Client: An arginine stands out at my site, one of several lining a helical stretch of a DUF3858 domain-containing protein. I have a minibinder to start from.

The target is: MSFQAEDNADFRVAGGMAVPDPPGGESVRGLYATASAPANETPFYCNASLREETYRLQFPANAPIIAIPASQRFSNAAGEYRVDWSREGQDVVVRHRLQQNAVRGPEALCQPQDYTAFRALYREVRRGFRGQVLYGKLPGAGG

The starting binder is: SLRLVSIEFRRENGNLVLSFELEDPDDDDDDEVEGYAEFKILPDGELVPVPNDDDEADFSEEIIERLEEIAKEILAEGTIPDFEVDV

Computed backbone of the complex, before any changes:
Amino acid sequence: MSFQAEDNADFRVAGGMAVPDPPGGESVRGLYATASAPANETPFYCNASLREETYRLQFPANAPIIAIPASQRFSNAAGEYRVDWSREGQDVVVRHRLQQNAVRGPEALCQPQDYTAFRALYREVRRGFRGQVLYGKLPGAGG
Amino acid sequence: SLRLVSIEFRRENGNLVLSFELEDPDDDDDDEVEGYAEFKILPDGELVPVPNDDDEADFSEEIIERLEEIAKEILAEGTIPDFEVDV
């Protein structure tokens, strides 16, 4: 799934721009809630899945790109998460990939001891989506 | 050790402030990041640490110095690294 961010920011002012939420809010937004609980003492569903999302953040010429996040990768028993940040002129392309493993096969009923790996995976997803592109003119840049 | 959760610009009294949000990845407390470290960007490009509010602890001087070095590298090189700082 691919999205294109519009110019909603005030580009006359330096700032940070994060990846926008996808339409409908179903992408990785719900995974934030799962990352919040420090423990889970009951069985829970843990379906295998693969999600890939691409975002393009566009900056006008009067808002120079100052910095972009480094790409990241994380892997554990629950799955793999990757975010790739790249610059294409005045555009920043962000690719997310989240793979959840079939930890308990097709029934997908995980036990409490499985939770730690899923929480660690989802916390990396949350961290990846909080990455920001820093943009704009810094003090003294016009001098 | 503490690691980067997010970094952003914000404005305060007409100045730009670079704000680091850090977490302890081994801490099970999930309702807050471990803390914030902020730097005001002066007109000449110098970074000056911004003290936390009275009811929040500051990071150690060693951590603040490391974050300032990282901030200078981010601004010079254009990449926000995935980093940790020792506590």
């Amino acid at each position: 799934m691919s999205f294109q961010a519009e110019d909603n920011a005030d580009f006359r002012v330096a700032g940070g721009m994060a990846v926008p939420d996808p339409p409908g809010g179903e992408s990785v937004r719900g995974l934030y809630a799962t990352a919040s609980a420090p423990a889970n003492e009951t069985p829970f569903y843990c379906n295998a899945s693969l999600r890939e999302e691409t975002y393009r953040l566009q900056f006008p010429a009067n808002a120079p790109i100052i910095a972009i996040p480094a790409s990241q990768r994380f892997s554990n028993a629950a799955g793999e998460y990757r975010v790739d940040w790249s610059r294409e002129g005045q555009d920043v392309v962000v690719r997310h990939r989240l793979q959840q493993n079939a930890v308990r096969g097709p029934e997908a009923l995980c036990q409490p001891q499985d939770y730690t790996a899923f929480r660690a995976l989802y916390r990396e997803v949350r961290r990846g989506f909080r990455g920001q592109v820093l943009y704009g003119k810094l003090p003294g840049a016009g001098g | 050790s503490l690691r980067l959760v997010s970094i952003e610009f914000r404005r305060e009294n007409g100045n730009l402030v670079l704000s680091f949000e850090l977490e302890d990845p081994d801490d099970d407390d999930d309702d807050e990041v471990e803390g914030y470290a902020e730097f005001k960007i002066l007109p000449d490009g110098e970074l000056v640490p911004v003290p936390n509010d009275d009811d929040e602890a500051d990071f150690s001087e060693e951590i603040i110095e490391r974050l300032e070095e990282i901030a200078k590298e981010i601004l010079a090189e254009g990449t926000i690294p995935d980093f940790e700082v020792d506590v």

Consultant: In the model, the binder spans those arginines and a neighbouring hydrophobic patch. All structures and binding outcomes here come from computation, not measurement.

Client: If the starting binder acquires Ile74Met, which way would binding move?

Consultant: Downward, most likely. Ile74, in the binder's helix, grazes target Ala67 and Leu134. Methionine rests more firmly against Leu134, so the contacts don't explain the decline. The starting binder remains the current lead.

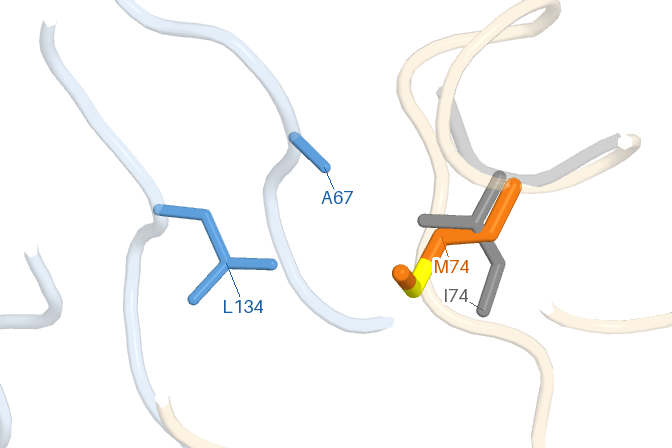
Ile74Met beside target Ala67 and Leu134, with the old side chain gray, the new one orange and target residues blue. Only one of the repeated predictions is pictured each time, with dashes for its possible hydrogen bonds; the text goes by what most predictions agree on, which may be fewer bonds.

Client: What is your verdict on Ser6Lys, Leu42Phe and Pro43Ala together?

Consultant: A predicted hindrance. Lys6 stays against target Arg130, Phe42 spreads over target Pro139, Gly140 and Gly143, and Ala43 shifts a backbone hydrogen bond from target Gly140 to Pro139. However, binder Phe9 loses target Leu138 and binder Ile41 loses Pro139, which may outweigh the gains.

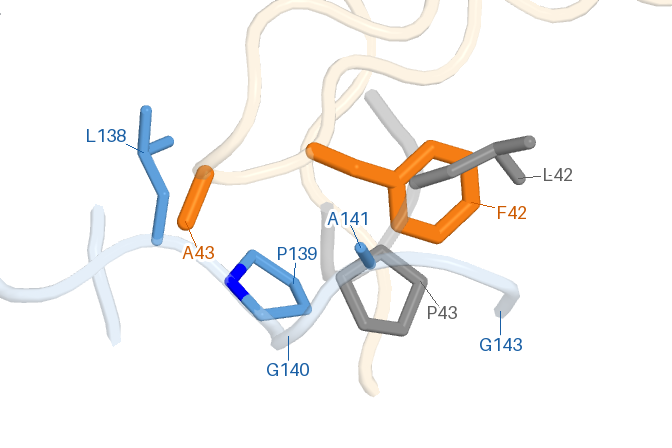
Leu42Phe and Pro43Ala near target Leu138, Pro139 and Gly140, with the old binder laid onto the new pose.

Client: Say we engineer in Leu4His, Phe9Leu and Pro43Glu. Gain, loss or no real change?

Consultant: No real change is predicted. His4 hydrogen-bonds to target Arg127, as Leu4's backbone did, and also leans on it. The smaller Leu9 keeps only Leu134 of the target patch phenylalanine covered, and Glu43 trades the bond to target Gly140 for contact with Pro139. Gains and losses may cancel, and the current lead stays.

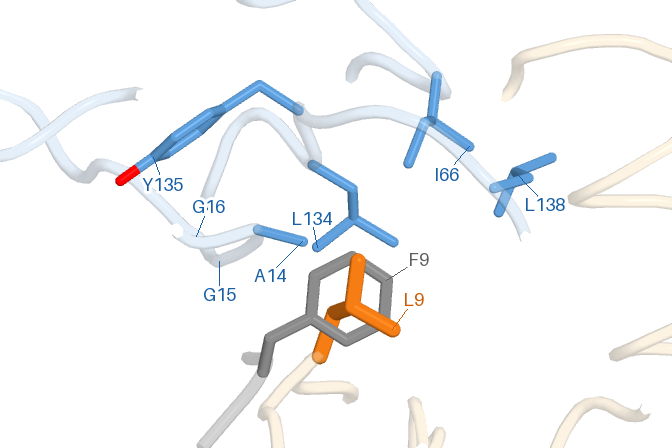
Phe9Leu among target Ala14, Ile66, Leu134 and Leu138.

Client: Where does the Glu21Val candidate stand relative to the current lead?

Consultant: Far behind in predicted binding, with no reliable bound arrangement. Glu21, on a binder strand, forms a salt bridge with target Arg130. Valine cannot, so that charge pairing probably helps seat the starting binder.

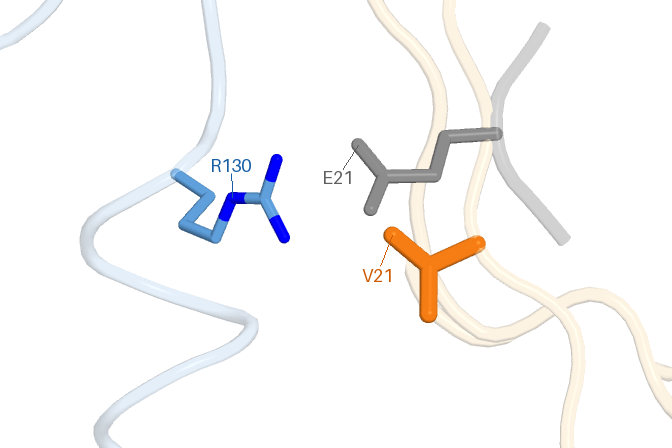
Glu21Val near target Arg130, laid onto the earlier design's pose.

Client: Classify Glu8Tyr, Leu42Met and Gly78Leu: enhancing, neutral or detrimental?

Consultant: Strongly detrimental, by prediction, and the binder cannot be placed with confidence. Glu8 and Leu42 only skim the target, while Gly78 makes a backbone hydrogen bond with target Ile68. That loop may need glycine's flexibility, but the mutations can't be separated.

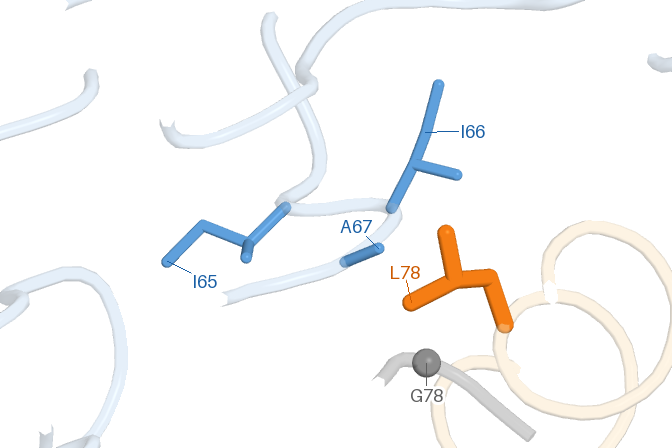
Gly78Leu near target Ile65, Ile66 and Ala67, laid onto the earlier design's pose.

Client: Suppose the current lead acquires Thr79Val. Which way does binding go?

Consultant: Probably nowhere. These similarly shaped side chains both lie against target Ala70, suggesting that the hydroxyl adds little. Threonine stays.

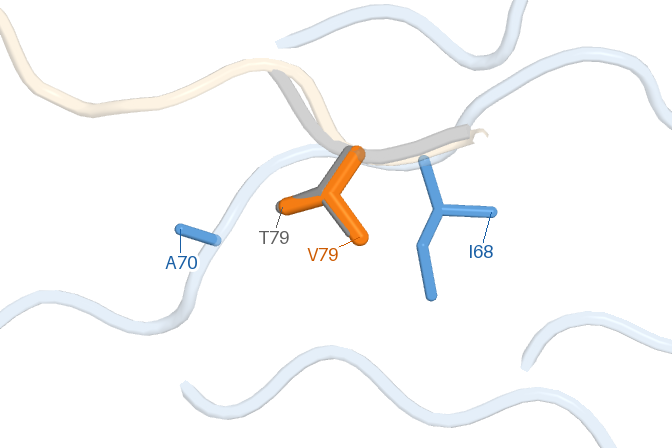
Thr79Val beside target Ile68 and Ala70.

Client: Are Arg3Leu, Arg11Trp and Ile80Val a help, a hindrance or neither?

Consultant: A large predicted hindrance. Leu3 gives up arginine's salt bridge to target Glu124. Val80 keeps its backbone bonds to target Ile68 and Ala70 but no longer reaches Ala67 or Leu134. Trp11 extends from target Val13 to Ala14 and Pro139, apparently without compensating.

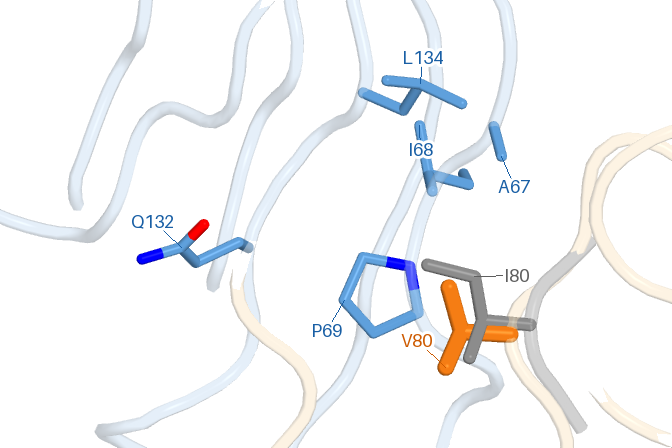
Ile80Val beside target Ala67, Ile68, Pro69 and Leu134.

Client: Say we introduce Arg3Leu, Glu21Ser and Leu75Ile. Gain or loss?

Consultant: A heavy predicted loss, with no trustworthy docking. The side chains that paired with target Glu124 and Arg130 both go, and the one touching target Leu138 changes shape. This fits the Glu21Val result, though any of these mutations could contribute.

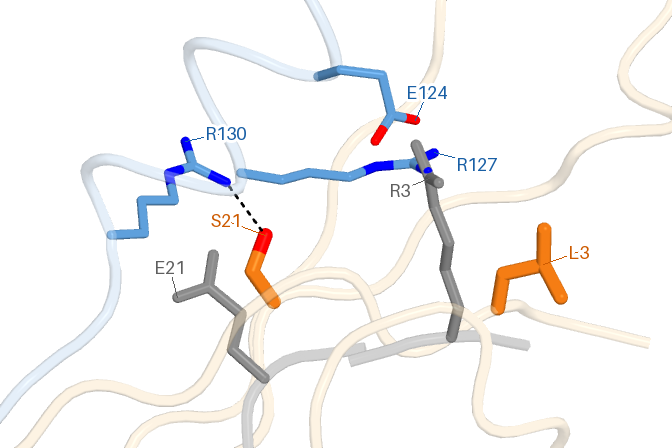
Arg3Leu and Glu21Ser with target Glu124, Arg127 and Arg130.

Client: Where would Asp28Pro stand?

Consultant: Far behind the current lead, with the modelled placement uncertain. Asp28 only brushes target Pro38 and Arg119, too little to explain this. Proline may distort the binder's acidic loop, or the lost charge may matter near the target's arginines.

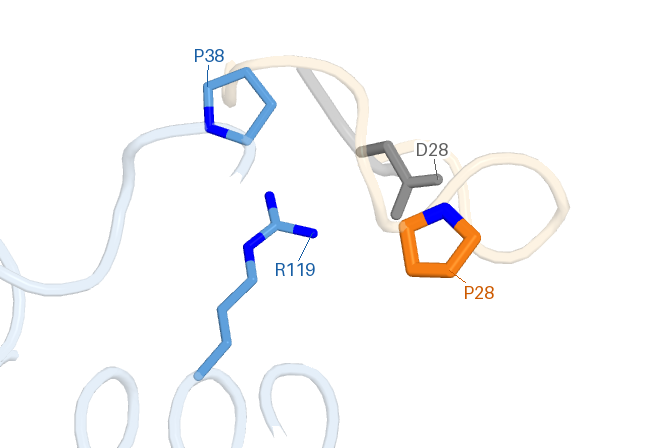
Asp28Pro near target Pro38 and Arg119, laid onto the earlier design's pose.

Client: How would you classify Arg3Tyr?

Consultant: As strongly detrimental to predicted affinity. Arg3 pairs with target Glu124 and lies along Arg127, whereas tyrosine finds no lasting partner. The binder moves, pulling its Phe9 off target Leu138 and its Ile80 off Leu134. That wider rearrangement may be the real cost.

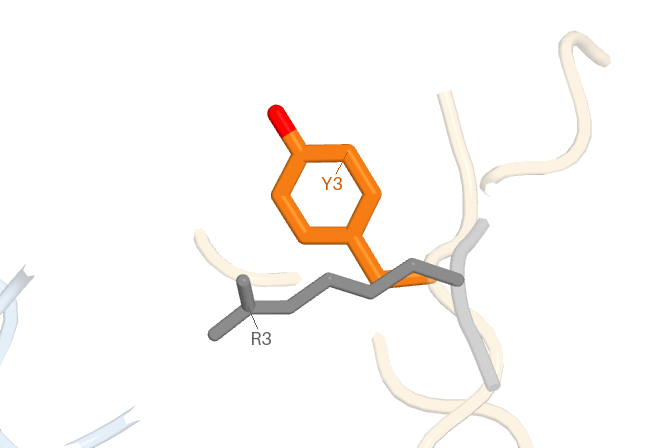
Arg3Tyr, with the old binder laid onto the new pose and no target residue close enough to draw.

Client: With Arg3Phe, Ile7Val and Ile74Val, which direction would binding take?

Consultant: Sharply downward, most likely. Phe3 still lies along target Arg127 but cannot pair with Glu124, and binder Leu4 loses its backbone bond to Arg127. The valines skim the target just as the isoleucines did. Position 3 is a suspect, though the binder's own packing could also suffer.

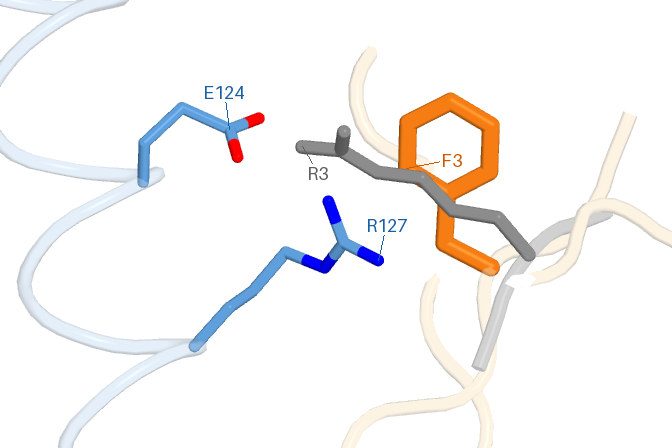
Arg3Phe beside target Glu124 and Arg127.

Client: And your verdict on Ile7Lys?

Consultant: A hindrance, the predictions say. Ile7 lightly touches target Gln132 and Leu134, and lysine keeps only the first. A charge may suit this greasy strand position poorly.

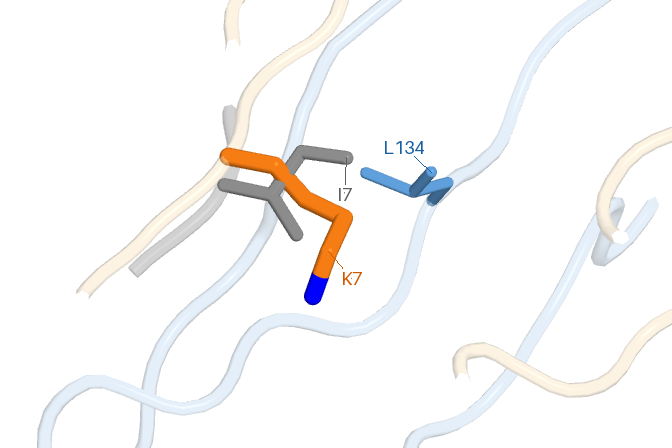
Ile7Lys near target Leu134.

Client: Say we combine Leu4His, Ser6Lys and Leu42Phe. Gain, loss or no change?

Consultant: A predicted gain, making this the current lead. His4 rests against target Arg127 in place of the backbone bond, Lys6 lies by target Arg130 despite their like charges, and Phe42 only grazes target Pro139. The binder resettles: its Phe9 backbone bonds to target Gln132, its Arg11 bonds to the backbone of target Val13, and its Leu16 reaches Leu134. Binder Arg3 loses its contacts, so its salt bridge appears dispensable in this arrangement.

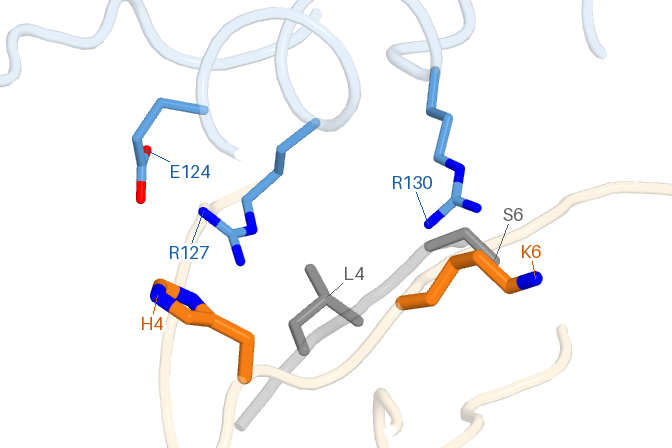
Leu4His and Ser6Lys near target Glu124, Arg127 and Arg130, with the old binder laid onto the new pose.

Client: Where does a candidate with Glu23Asp, Pro25Leu and Pro43Lys stand?

Consultant: Level in predicted binding, so it is not adopted. Asp23 keeps the salt bridge to target Arg127 and adds Arg130. Leu25 moves a backbone bond from target Arg119 to Arg123, which binder Asp24 releases. Lys43 bonds through its backbone to target Pro139, which proline merely touched. The reshuffling brings no evident benefit.

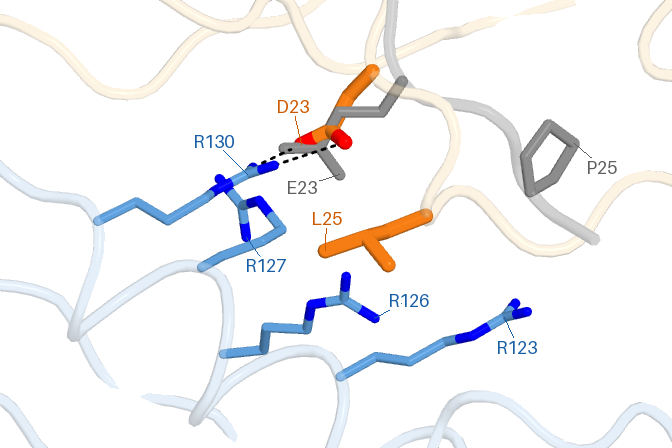
Pro25Leu and Glu23Asp among target Arg123, Arg126, Arg127 and Arg130.

Client: Is Lys6Thr enhancing, neutral or detrimental?

Consultant: Neutral, as modelled. Threonine removes the like charge beside target Arg130 but also most of the contact, while binder Asp24 and Asp26 pick up salt bridges to nearby target arginines. Lysine stays, though it seems inessential.

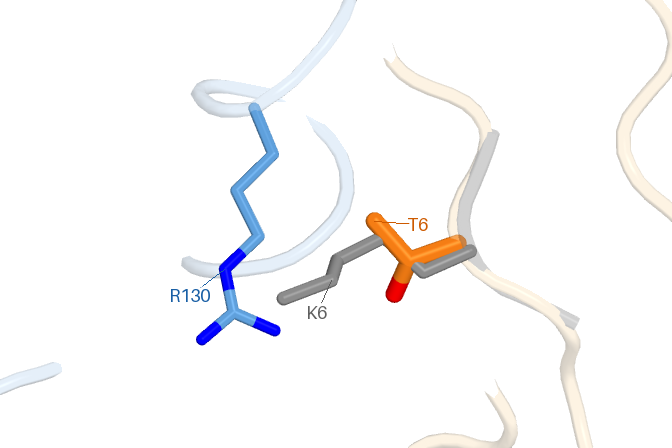
Lys6Thr beside target Arg130.

Client: If the current lead acquires Pro43Ala alone, which way would binding move?

Consultant: Upward, most likely, and it becomes the current lead. Proline sat against target Pro139, but alanine makes a backbone hydrogen bond to it and touches Leu138. Binder Phe42 now settles onto target Pro139, Gly140 and Ala141. Lysine made that bond too, in a combination that gained nothing, so alanine's compact fit may also count.

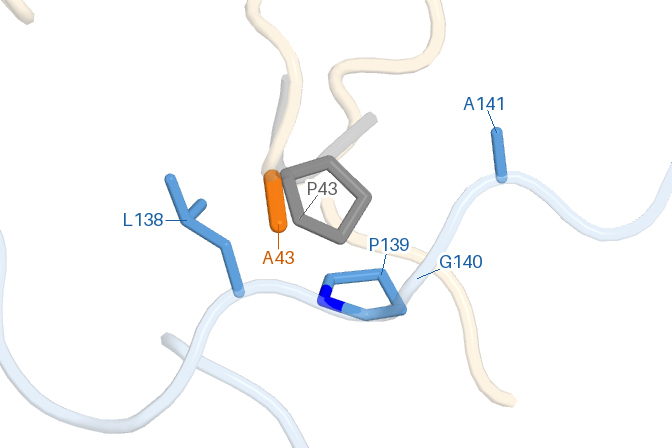
Pro43Ala beside target Leu138, Pro139, Gly140 and Ala141.

Client: Would Phe42Tyr, Ile74Arg and Thr79Trp help or hinder?

Consultant: Hinder greatly, by prediction, leaving no dependable complex. Phe42 covers the target's Pro139 loop, Ile74 skims target Ala67, and Thr79 meets target Ala70. Every replacement is bulkier, so crowding is plausible, though none can be singled out.

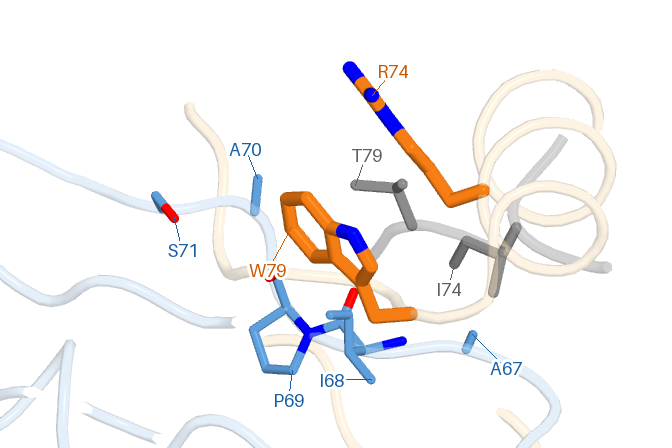
Thr79Trp and Ile74Arg near target Ala67, Ile68 and Ala70, laid onto the earlier design's pose.

Client: Say we make Glu8Leu, Arg11Asn and Pro25Val. Any gain or loss?

Consultant: No real change is expected, so the current lead stays. Leu8 sits closer against target Gln132. Asn11 loses arginine's hydrogen bond to target Tyr135, but still touches Val13 and bonds to Ala14's backbone. Val25 keeps the backbone bond to target Arg119.

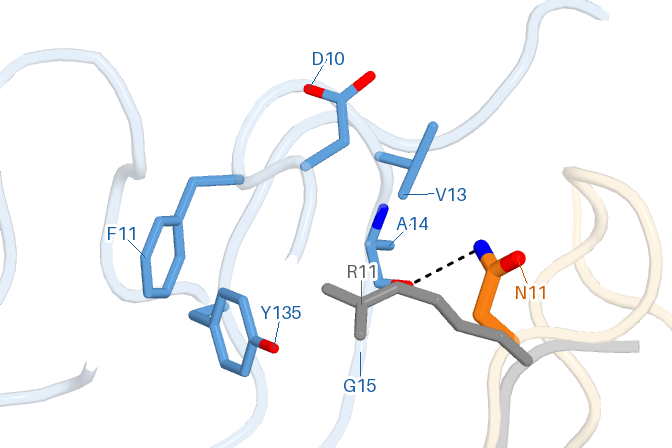
Arg11Asn near target Val13, Ala14 and Tyr135.

Client: Where do Phe42Glu, Glu46Ile and Ile74Thr leave us?

Consultant: Behind the current lead in predicted binding. Glu42 gives up most of the ring's contact with the target's Pro139 loop, and binder Ala43 loses Leu138. Ile46 drops a faint touch on target Ala141, while Thr74 still skims target Ala67. Losing the ring seems the likeliest cause, though it isn't isolated.

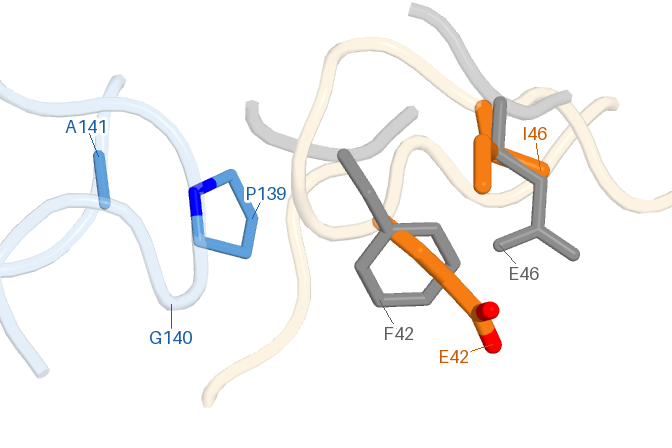
Phe42Glu and Glu46Ile near target Pro139, Gly140 and Ala141.

Client: Which design comes out best?

Consultant: The one carrying Leu4His, Ser6Lys, Leu42Phe and Pro43Ala, predicted to bind far better than the start, with a confidently modelled interface. Without Leu4His, those same mutations fell behind the start, so histidine matters in this combination.

Its sequence is: SLRHVKIEFRRENGNLVLSFELEDPDDDDDDEVEGYAEFKIFADGELVPVPNDDDEADFSEEIIERLEEIAKEILAEGTIPDFEVDV

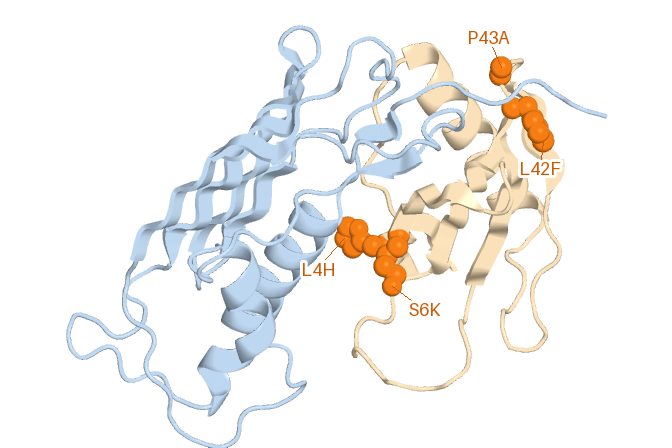
The final complex, with the target pale blue, the binder pale orange and side chains that differ from the start as orange spheres.

Client: So what does this target want from a binder?

Consultant: The predictions favor acidic side chains facing its arginines: binder Glu23 pairs with target Arg127 and Arg130, and binder Asp27 with Arg123 and Arg126, while binder His4 rests against Arg127. Target Leu134 and Leu138 suit hydrophobic partners, supplied by binder Phe9, Leu16 and Leu75. The target's Pro139 loop favors an aromatic ring at binder position 42 beside a small residue with a free backbone NH at 43. Binder Gly78 and Ile80 hold the target's Ile68 to Ala70 stretch through backbone bonds.

Binder positions 6 and 79 tolerate modest swaps. The predictions discourage replacing Glu21 or Arg3 with hydrophobic or aromatic residues, at least in the starting arrangement, along with proline at 28, lysine at 7 and methionine at 74.